A binder for this site on a secreted protein from Actinomycetes faced a largely helical surface crowded with charges of both signs. Glutamates and arginines lay close together, interspersed with a few nonpolar side chains, so a group that complemented one residue risked repelling its neighbor.

Target sequence: MNTELVSRTGTVPEQMIPTSPGDVLEGAVEYALAAVRPSERLDEVSNARQAEESLVDALRRTEPSADDALEQAVACAEAAAEHLRYGEFQEARLLLVAARGQLVRSHTRRR

Starting binder, a 124-residue nanobody: QVQLVESGGGLVQAGGSLRLSCAASERKLRYYDTGWFRQAPGKEREFVAAIRLFGGGTDYADSVKGRFTISRDNNKNTISLQMNSLKPEDTAVYYCAAESGTRLSRGPDDYEHWGQGTQVTVSS

Predicted structure:
């Protein structure tokens, strides 16, 4: 399950703006996971560059938090972005999975 | 969006030292390639030093190598420029700059965010 909103009172438009720090980072982590699939395809490097850029942009927008799970997700995403920069895609993927797990923990605590 | 603020400028005698600091309004500097530029009166803005995101290293203009050291303070989300063995030709307004691209660049046109500058004056 991805970044679906739990509200059923209305459909969020395509232009939805995230309302919390974790929402922006969650989107970037999911995008990066899709981009860094185990593959020998030539476009993998371009996808990894885009994924790194997306993660770094989300990290820039993620404010410090007292939520330990969110801070762990930030640390994992930061490390994943570094690995993407150096072409270490399997390491990056493992960290992105860890970041996603921490983001799930963060959402559960807020709900 | 990023607001950069330089500090640490001033008047110093030749041979002296100064330390400049650059802070962001948020914890954003650690996610940018950041650097220092300077501009003397009547001259174009010139590259001084840069520090790369994710431990990608540092870069220095030839005129400052061995005298200036750029560093990042992770605890304070700042970058600093330690300037030793200052010379009158180092007199300039020093600017902190940040850029979000993945290219290594010494060109000022490649930097998206700039501070207002801090004056450094080195007297003979």
């Amino acid at each position: 399950m991805n970044t679906e909103l739990v509200s059923r009172t209305g459909t969020v438009p395509e232009q939805m703006i995230p309302t919390s720090p974790g929402d922006v980072l969650e989107g970037a982590v999911e995008y990066a996971l899709a981009a860094v699939r185990p593959s020998e395809r030539l476009d993998e490097v371009s996808n990894a560059r885009q994924a790194e850029e997306s993660l770094v942009d989300a990290l820039r927008r993620t404010e410090p938090s007292a939520d330990d799970a969110l801070e762990q997700a930030v640390a994992c995403a930061e490390a994943a972005a570094e690995h993407l920069r150096y072409g270490e895609f399997q390491e990056a993927r493992l960290l992105l999975v860890a970041a996603r797990g921490q983001l799930v923990r963060s959402h559960t605590r807020r709900r | 969006q990023v607001q950069l603020v330089e500090s640490g400028g001033g008047l110093v005698q030749a041979g002296g030292s100064l330390r400049l600091s650059c802070a962001a309004s948020e914890r954003k500097l650690r996610y940018y390639d950041t650097g220092w530029f300077r501009q003397a009166p009547g001259k174009e803005r010139e590259f001084v030093a840069a520090i790369r995101l994710f431990g990608g290293g540092t870069d220095y203009a030839d005129s400052v190598k061995g005298r200036f050291t750029i560093s990042r303070d992770n605890n304070k989300n700042t970058i600093s420029l330690q300037m030793n063995s200052l010379k009158p030709e180092d007199t300039a307004v020093y600017y902190c700059a940040a850029e979000s691209g993945t290219r290594l660049s010494r060109g000022p046109d490649d930097y998206e965010h700039w501070g207002q500058g801090t004056q450094v004056t080195v007297s003979s």

Residues are numbered sequentially along each chain, not by an antibody scheme. All structures, and all verdicts on whether a mutation strengthened, weakened or maintained binding, were computed rather than measured.

In the starting model, the binder's CDR1 loop lay against target Leu59, Arg60 and Glu78, among others. CDR2 covered target Val56, Ala81, Glu82 and Arg85, and CDR3 reached Glu53. This nanobody was the first working design, and each variant was built from, and compared with, the working design of the moment.

## Variant 1: S100G

Taken on its own, S100G appeared neutral for predicted binding. Ser100 in the binder's CDR3 had only grazed target Arg60, whereas glycine made a backbone hydrogen bond to it. The new bond brought no net advantage, and serine stayed.

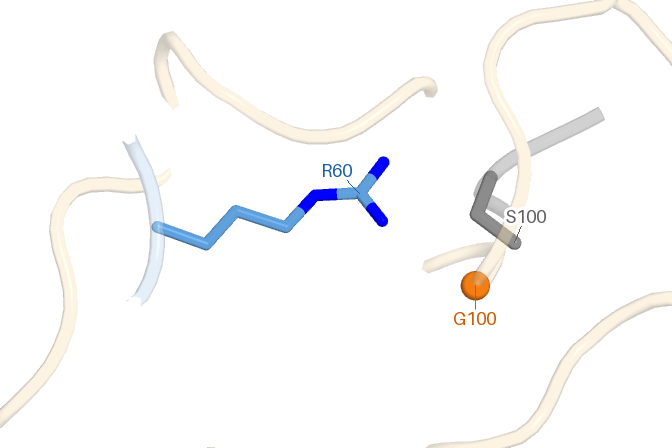
S100G beside target Arg60, with the old side chain gray, the new one orange and target residues blue. In every panel, a dashed line is a polar contact in that particular model; only those that persist from model to model count as bonds in the text.

## Variant 2: L53W

The binder with L53W was a weaker predicted hit than the working design. Leu53 in CDR2 had packed against target Val56 and Arg85, and its backbone hydrogen-bonded to Arg85. The variant could not be docked reliably, perhaps because the indole ring was too bulky.

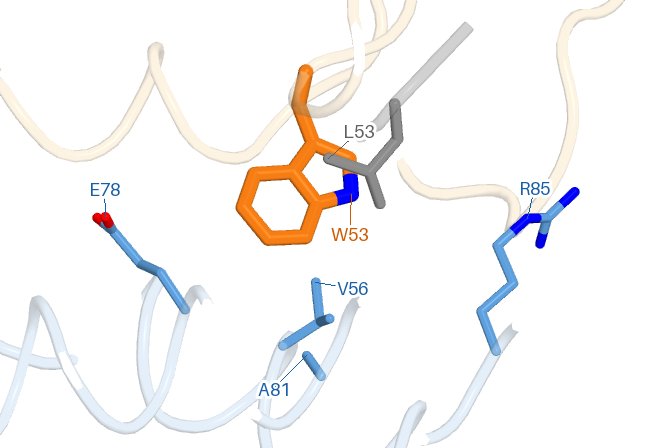
L53W with target Val56, Glu78, Ala81 and Arg85.

## Variant 3: L53E

The modelled interface for L53E was much poorer than the working design's, and no dependable binding geometry emerged. Glutamate might have paired with target Arg85, but putting a charge against nonpolar Val56 probably cost more than it returned.

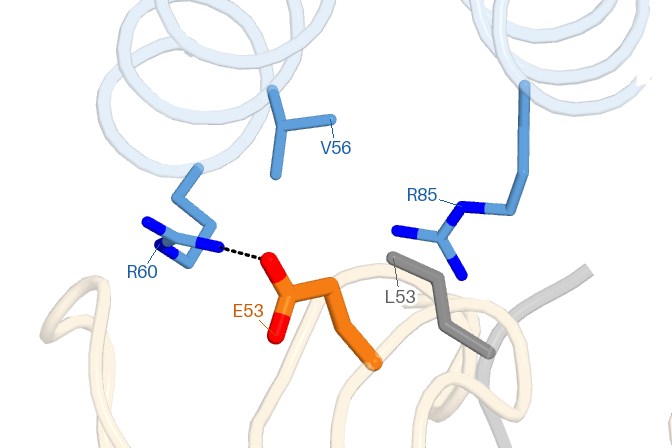
L53E with target Val56, Arg60 and Arg85.

## Variant 4: L53A

With L53A, the binder was predicted to bind far less tightly, and its placement was again uncertain. Alanine kept the position nonpolar, but a lone methyl group was presumably too small to replace leucine's packing. Leu53 was retained.

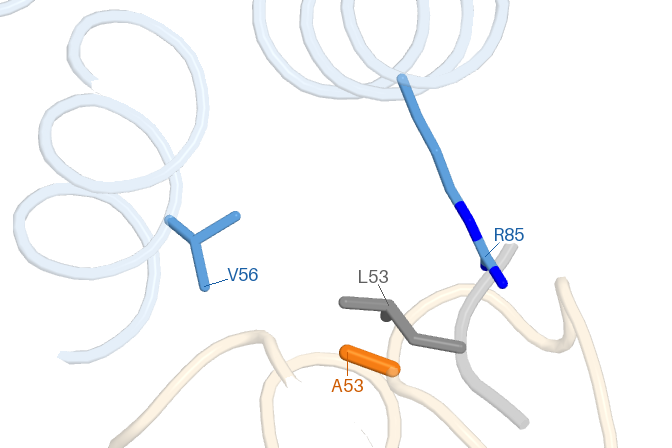
L53A with target Val56 and Arg85.

## Variant 5: R30L

By itself, R30L appeared to disfavor binding in the model. Arg30 in CDR1 had formed a salt bridge with target Glu78, which leucine cannot do. Loss of that pairing was a plausible cause, although the variant's structure was too uncertain to confirm it.

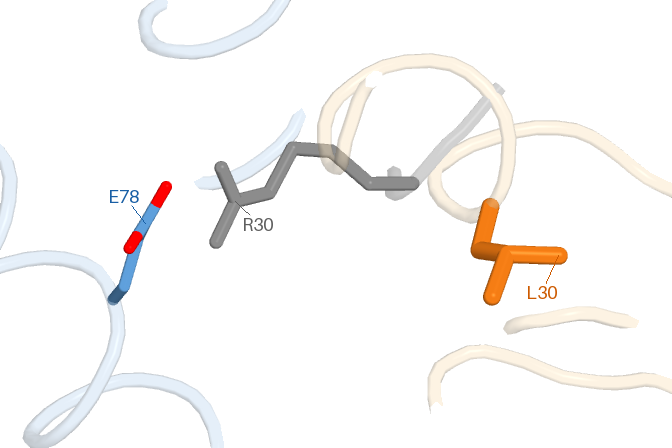
R30L with target Glu78.

## Variant 6: Y32F

Y32F gave a weaker predicted binder than the working design. Tyr32 in CDR1 had rested against target Arg60, and aromatic rings are common partners for arginine. The mutation removed only the hydroxyl, yet no trustworthy arrangement of the complex was found.

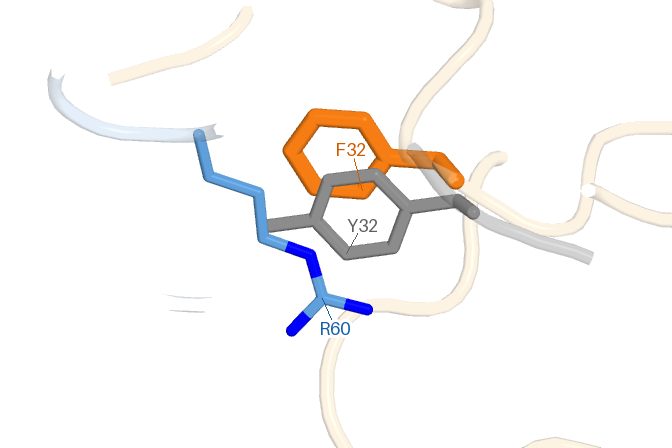
Y32F with target Arg60.

## Variant 7: G57E+R103D

The computed interface for G57E+R103D was better than the working design's. Neither Gly57 in CDR2 nor Arg103 in CDR3 had held a lasting target contact. Now Glu57 brushed target Tyr86, and Asp103 formed a salt bridge with target Arg85. Binder Arg52 also replaced Leu53 in packing against Arg85.

Reversing a charge near a target arginine made chemical sense, but the two mutations were never separated, so neither could claim the gain. Both entered the working design.

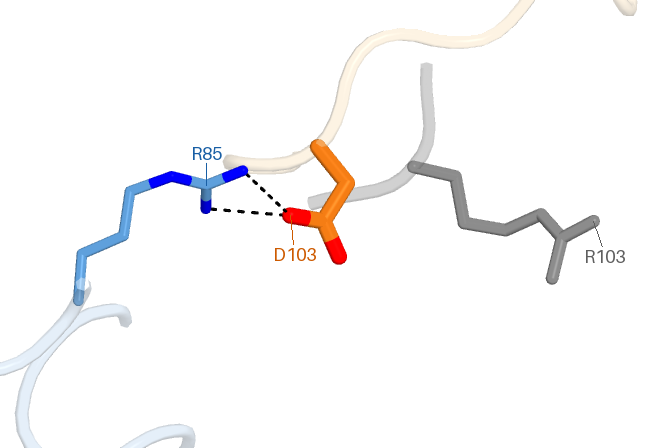
R103D with target Arg85.

## Variant 8: Y32F in the new background

With Y32F added to this working design, the binder was expected to bind much less tightly. Phe32 still packed on target Arg60, and binder Arg27 even gained a salt bridge to target Glu63. These contacts did not explain the loss. The hydroxyl had mattered in two backgrounds, possibly by supporting the binder's loop structure, and Tyr32 stayed.

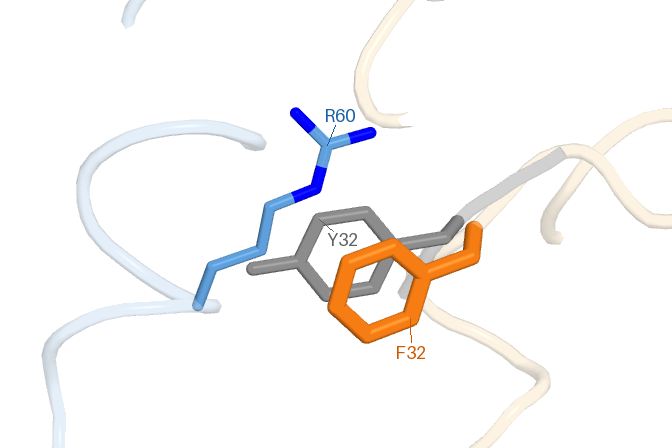
Y32F in the new background, with target Arg60.

## Variant 9: R27Y+Y31W

Together, R27Y+Y31W appeared to disfavor predicted binding strongly. In CDR1, Arg27 had only skimmed target Arg60. Tyr31, however, had packed on target Leu59, Arg60 and Glu78, hydrogen-bonding to Glu78 and, through its backbone, to Arg60. Tryptophan may have disrupted that fit, but the variant had no reliable model and either mutation could have contributed.

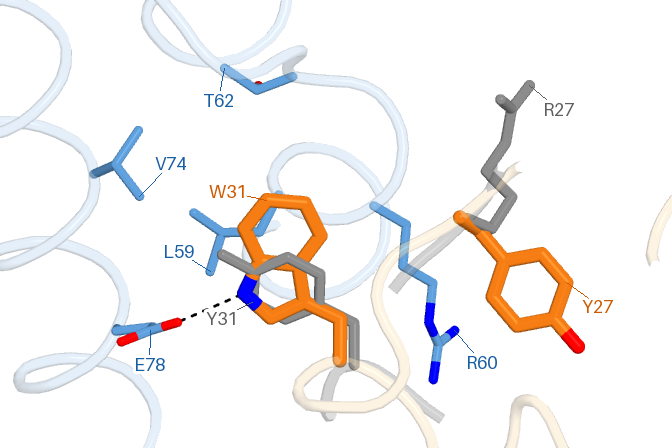
R27Y+Y31W with target Leu59, Arg60, Thr62, Val74 and Glu78.

## Variant 10: R30Y

The binder carrying R30Y was a far weaker predicted hit, with no well-defined position on the target. Tyrosine can donate a hydrogen bond but, like leucine, lacks a positive charge. This strengthened the inference that target Glu78 needed its salt-bridge partner.

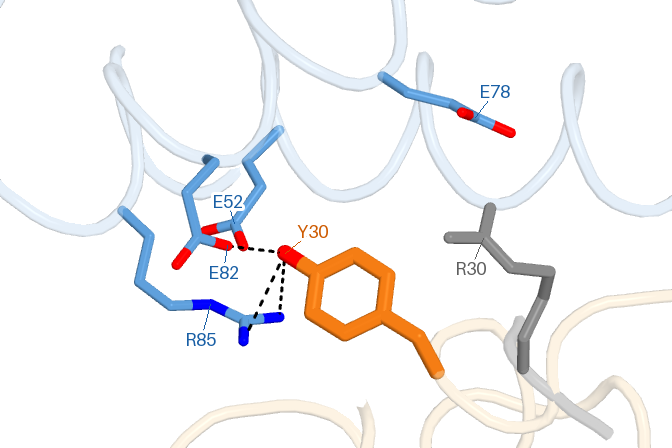
R30Y with target Glu52, Glu78, Glu82 and Arg85.

## Variant 11: D33T

The predicted interface for D33T improved on the working design's. Neither aspartate nor threonine at this CDR1 position touched the target consistently, so direct contacts offered no explanation. Removing a negative charge may have suited the glutamate-rich site, or threonine may have steadied the loop. D33T was carried forward.

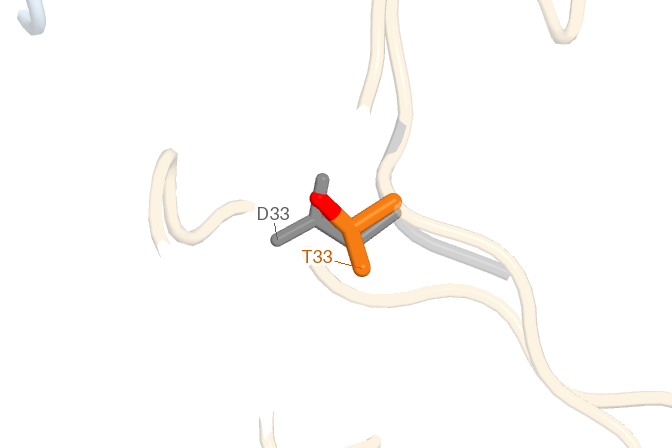
D33T, with no target residue near enough to be drawn.

## Variant 12: R30G+R52H

With R30G+R52H, the modelled binder held the target less tightly. Gly30 gave up the salt bridge to target Glu78. Arg52 in CDR2 had bridged target Glu52 and Glu82 while packing against the like-charged Arg85. Histidine kept that packing and hydrogen-bonded to Arg85, but formed neither bridge.

Elsewhere, binder Gly101 gained a backbone hydrogen bond to target Arg60, and binder Phe54 lost contact with Glu82. The lost charge pairs probably outweighed the new bonds, though each mutation's share was unknown.

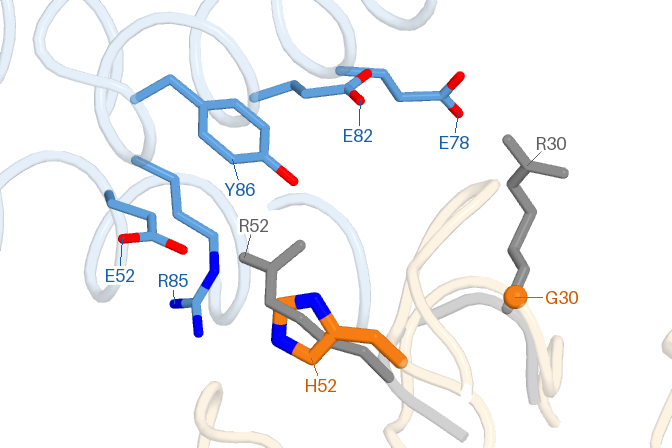
R30G+R52H with target Glu52, Glu78, Glu82, Arg85 and Tyr86.

## Variant 13: Y31N+R52Y

In combination, Y31N+R52Y was predicted to disfavor binding sharply. Asn31 kept only the backbone hydrogen bond to target Arg60, losing the ring's packing and the bond to Glu78. Tyr52 still packed on target Arg85, but offered hydrogen bonds to Glu52 and Arg85 in place of arginine's salt bridges.

Binder Thr102 also left target Glu52. New contacts from binder Lys28 to target Pro64, and from the Gly55 backbone to target Glu82, evidently did not compensate.

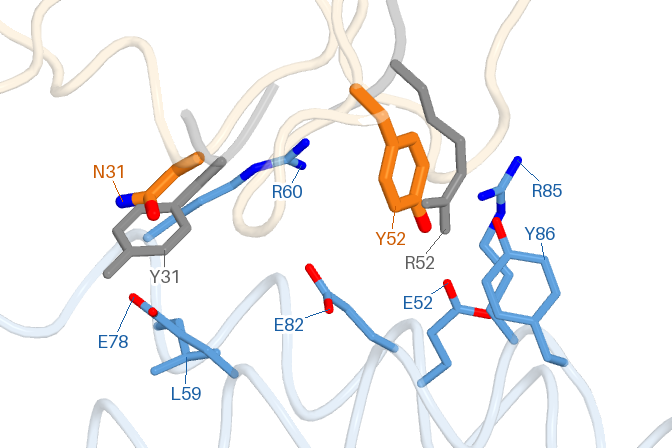
Y31N+R52Y with target Glu52, Leu59, Arg60, Glu78, Glu82, Arg85 and Tyr86.

## Variant 14: R27L

R27L gave a predicted hit comparable to the working design. Arg27 had made only glancing contact with target Glu63, and leucine made none that persisted. This arginine therefore seemed peripheral, but with nothing gained it was left in place.

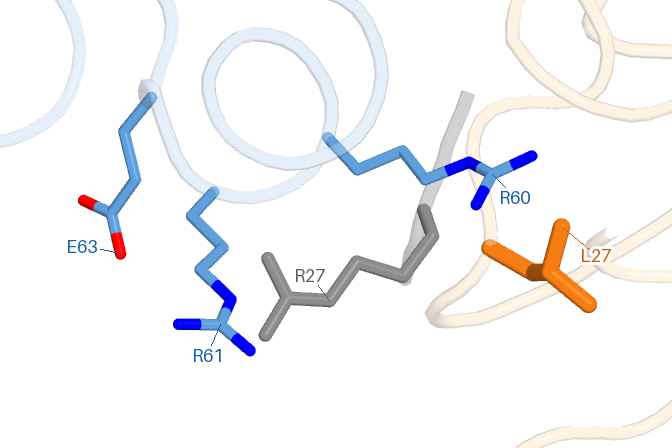
R27L with target Arg60, Arg61 and Glu63.

## Variant 15: F54L

The computed interface for F54L surpassed the working design's. Phe54 in CDR2 had packed on target Val56, Glu78, Ala81 and Glu82. Leucine kept only the two glutamates, while binder Lys28 gained a hydrogen bond to the backbone of target Thr62.

Touching more residues was thus no guarantee of a better fit. A smaller, flexible hydrocarbon may have sat more comfortably along the glutamates' methylene groups, letting the loops settle. F54L joined the working design.

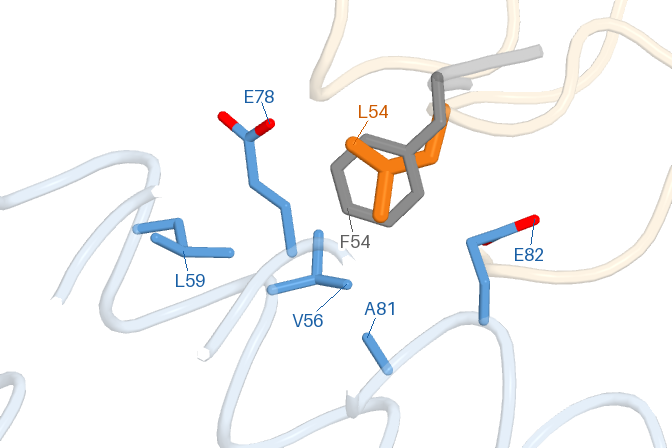
F54L with target Val56, Leu59, Glu78, Ala81 and Glu82.

## Variant 16: L54T

With L54T, the binder was predicted to bind less tightly. Threonine still packed on target Glu78 but exchanged packing on Glu82 for a hydrogen bond. CDR1 contacts shifted too: Glu26 met target Pro64, while Arg27 bridged to target Glu71 and replaced Lys28 at the Thr62 backbone. Nonpolar packing at position 54 seemed worth more than these additions, and leucine stayed.

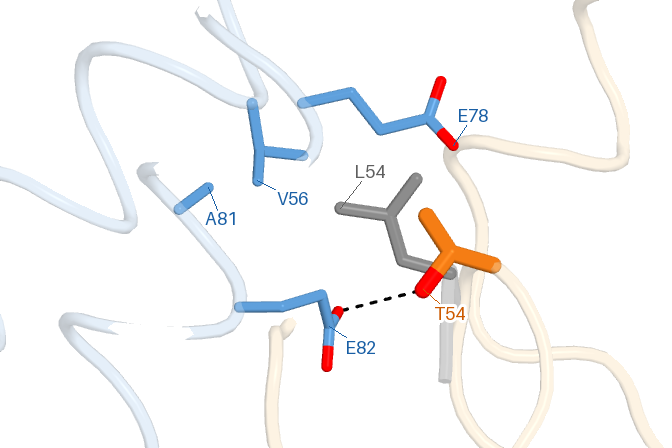
L54T with target Val56, Glu78, Ala81 and Glu82.

## Variant 17: Y31F+L53Q

Taken as a pair, Y31F+L53Q appeared to disfavor binding heavily in the model. Phe31 preserved tyrosine's packing and backbone bond and also reached target Val56, but lost the hydrogen bond to Glu78. Gln53 still touched Val56 and added a hydrogen bond to target Arg60, while binder Arg30 gained packing on Glu78. The missing hydroxyl, a polar amide beside Val56, or both could have been responsible.

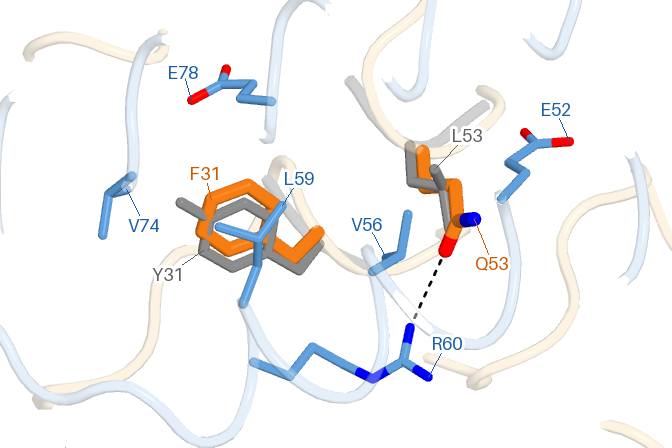
Y31F+L53Q with target Glu52, Val56, Leu59, Arg60, Val74 and Glu78.

## Variant 18: L53P

The binder with L53P was predicted to be about as good a hit as the working design. Proline gave up leucine's packing on target Val56 and only grazed Glu82, but binder Thr102 picked up contact with Val56. That compensation, and proline's compact nonpolar ring, may explain the tolerance in this background. Leu53 was kept.

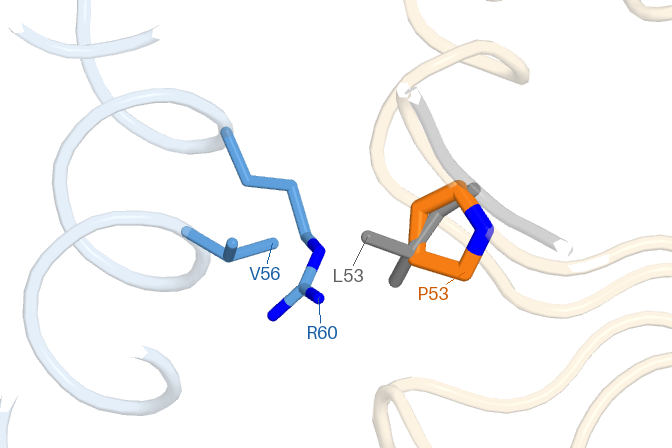
L53P with target Val56 and Arg60.

## The final design

The best design overall was variant 15, carrying D33T+F54L+G57E+R103D. It was predicted to bind far better than the starting nanobody, although its modelled interface was only moderately certain.

Final sequence: QVQLVESGGGLVQAGGSLRLSCAASERKLRYYTTGWFRQAPGKEREFVAAIRLLGGETDYADSVKGRFTISRDNNKNTISLQMNSLKPEDTAVYYCAAESGTDLSRGPDDYEHWGQGTQVTVSS

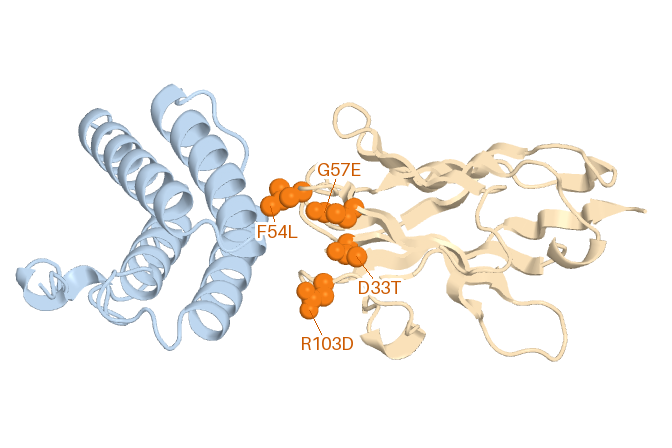
The final complex, with the target pale blue, the binder pale orange and the side chains that differ from the start as orange spheres.

## What the target asked of a binder

The predictions favored complementary charges at specific points. Binder Arg30 paired with target Glu78, Arg52 with Glu52 and Glu82, and Asp103 with Arg49 and Arg85. Glu57, introduced alongside Asp103, hydrogen-bonded to target Tyr86 despite lying near the like-charged Glu82.

They also favored tyrosines at binder positions 31 and 32, both against target Arg60, with Tyr31 also covering Leu59 and hydrogen-bonding to Glu78. Medium-sized nonpolar side chains suited positions 53 and 54: leucine by target Val56, with proline a tolerated alternative, and leucine along Glu78 and Glu82. Threonine was preferred to aspartate at position 33, whereas positions 27 and 100 each tolerated a substitution.

The models argued against removing the charge at position 30, dropping the Tyr32 hydroxyl, placing a bulky, tiny or acidic residue at 53, or putting threonine at 54. Replacing Tyr31 or Arg52 also looked unfavorable, though both were changed only in double mutants. Added hydrogen bonds repeatedly failed to offset lost salt bridges or packing.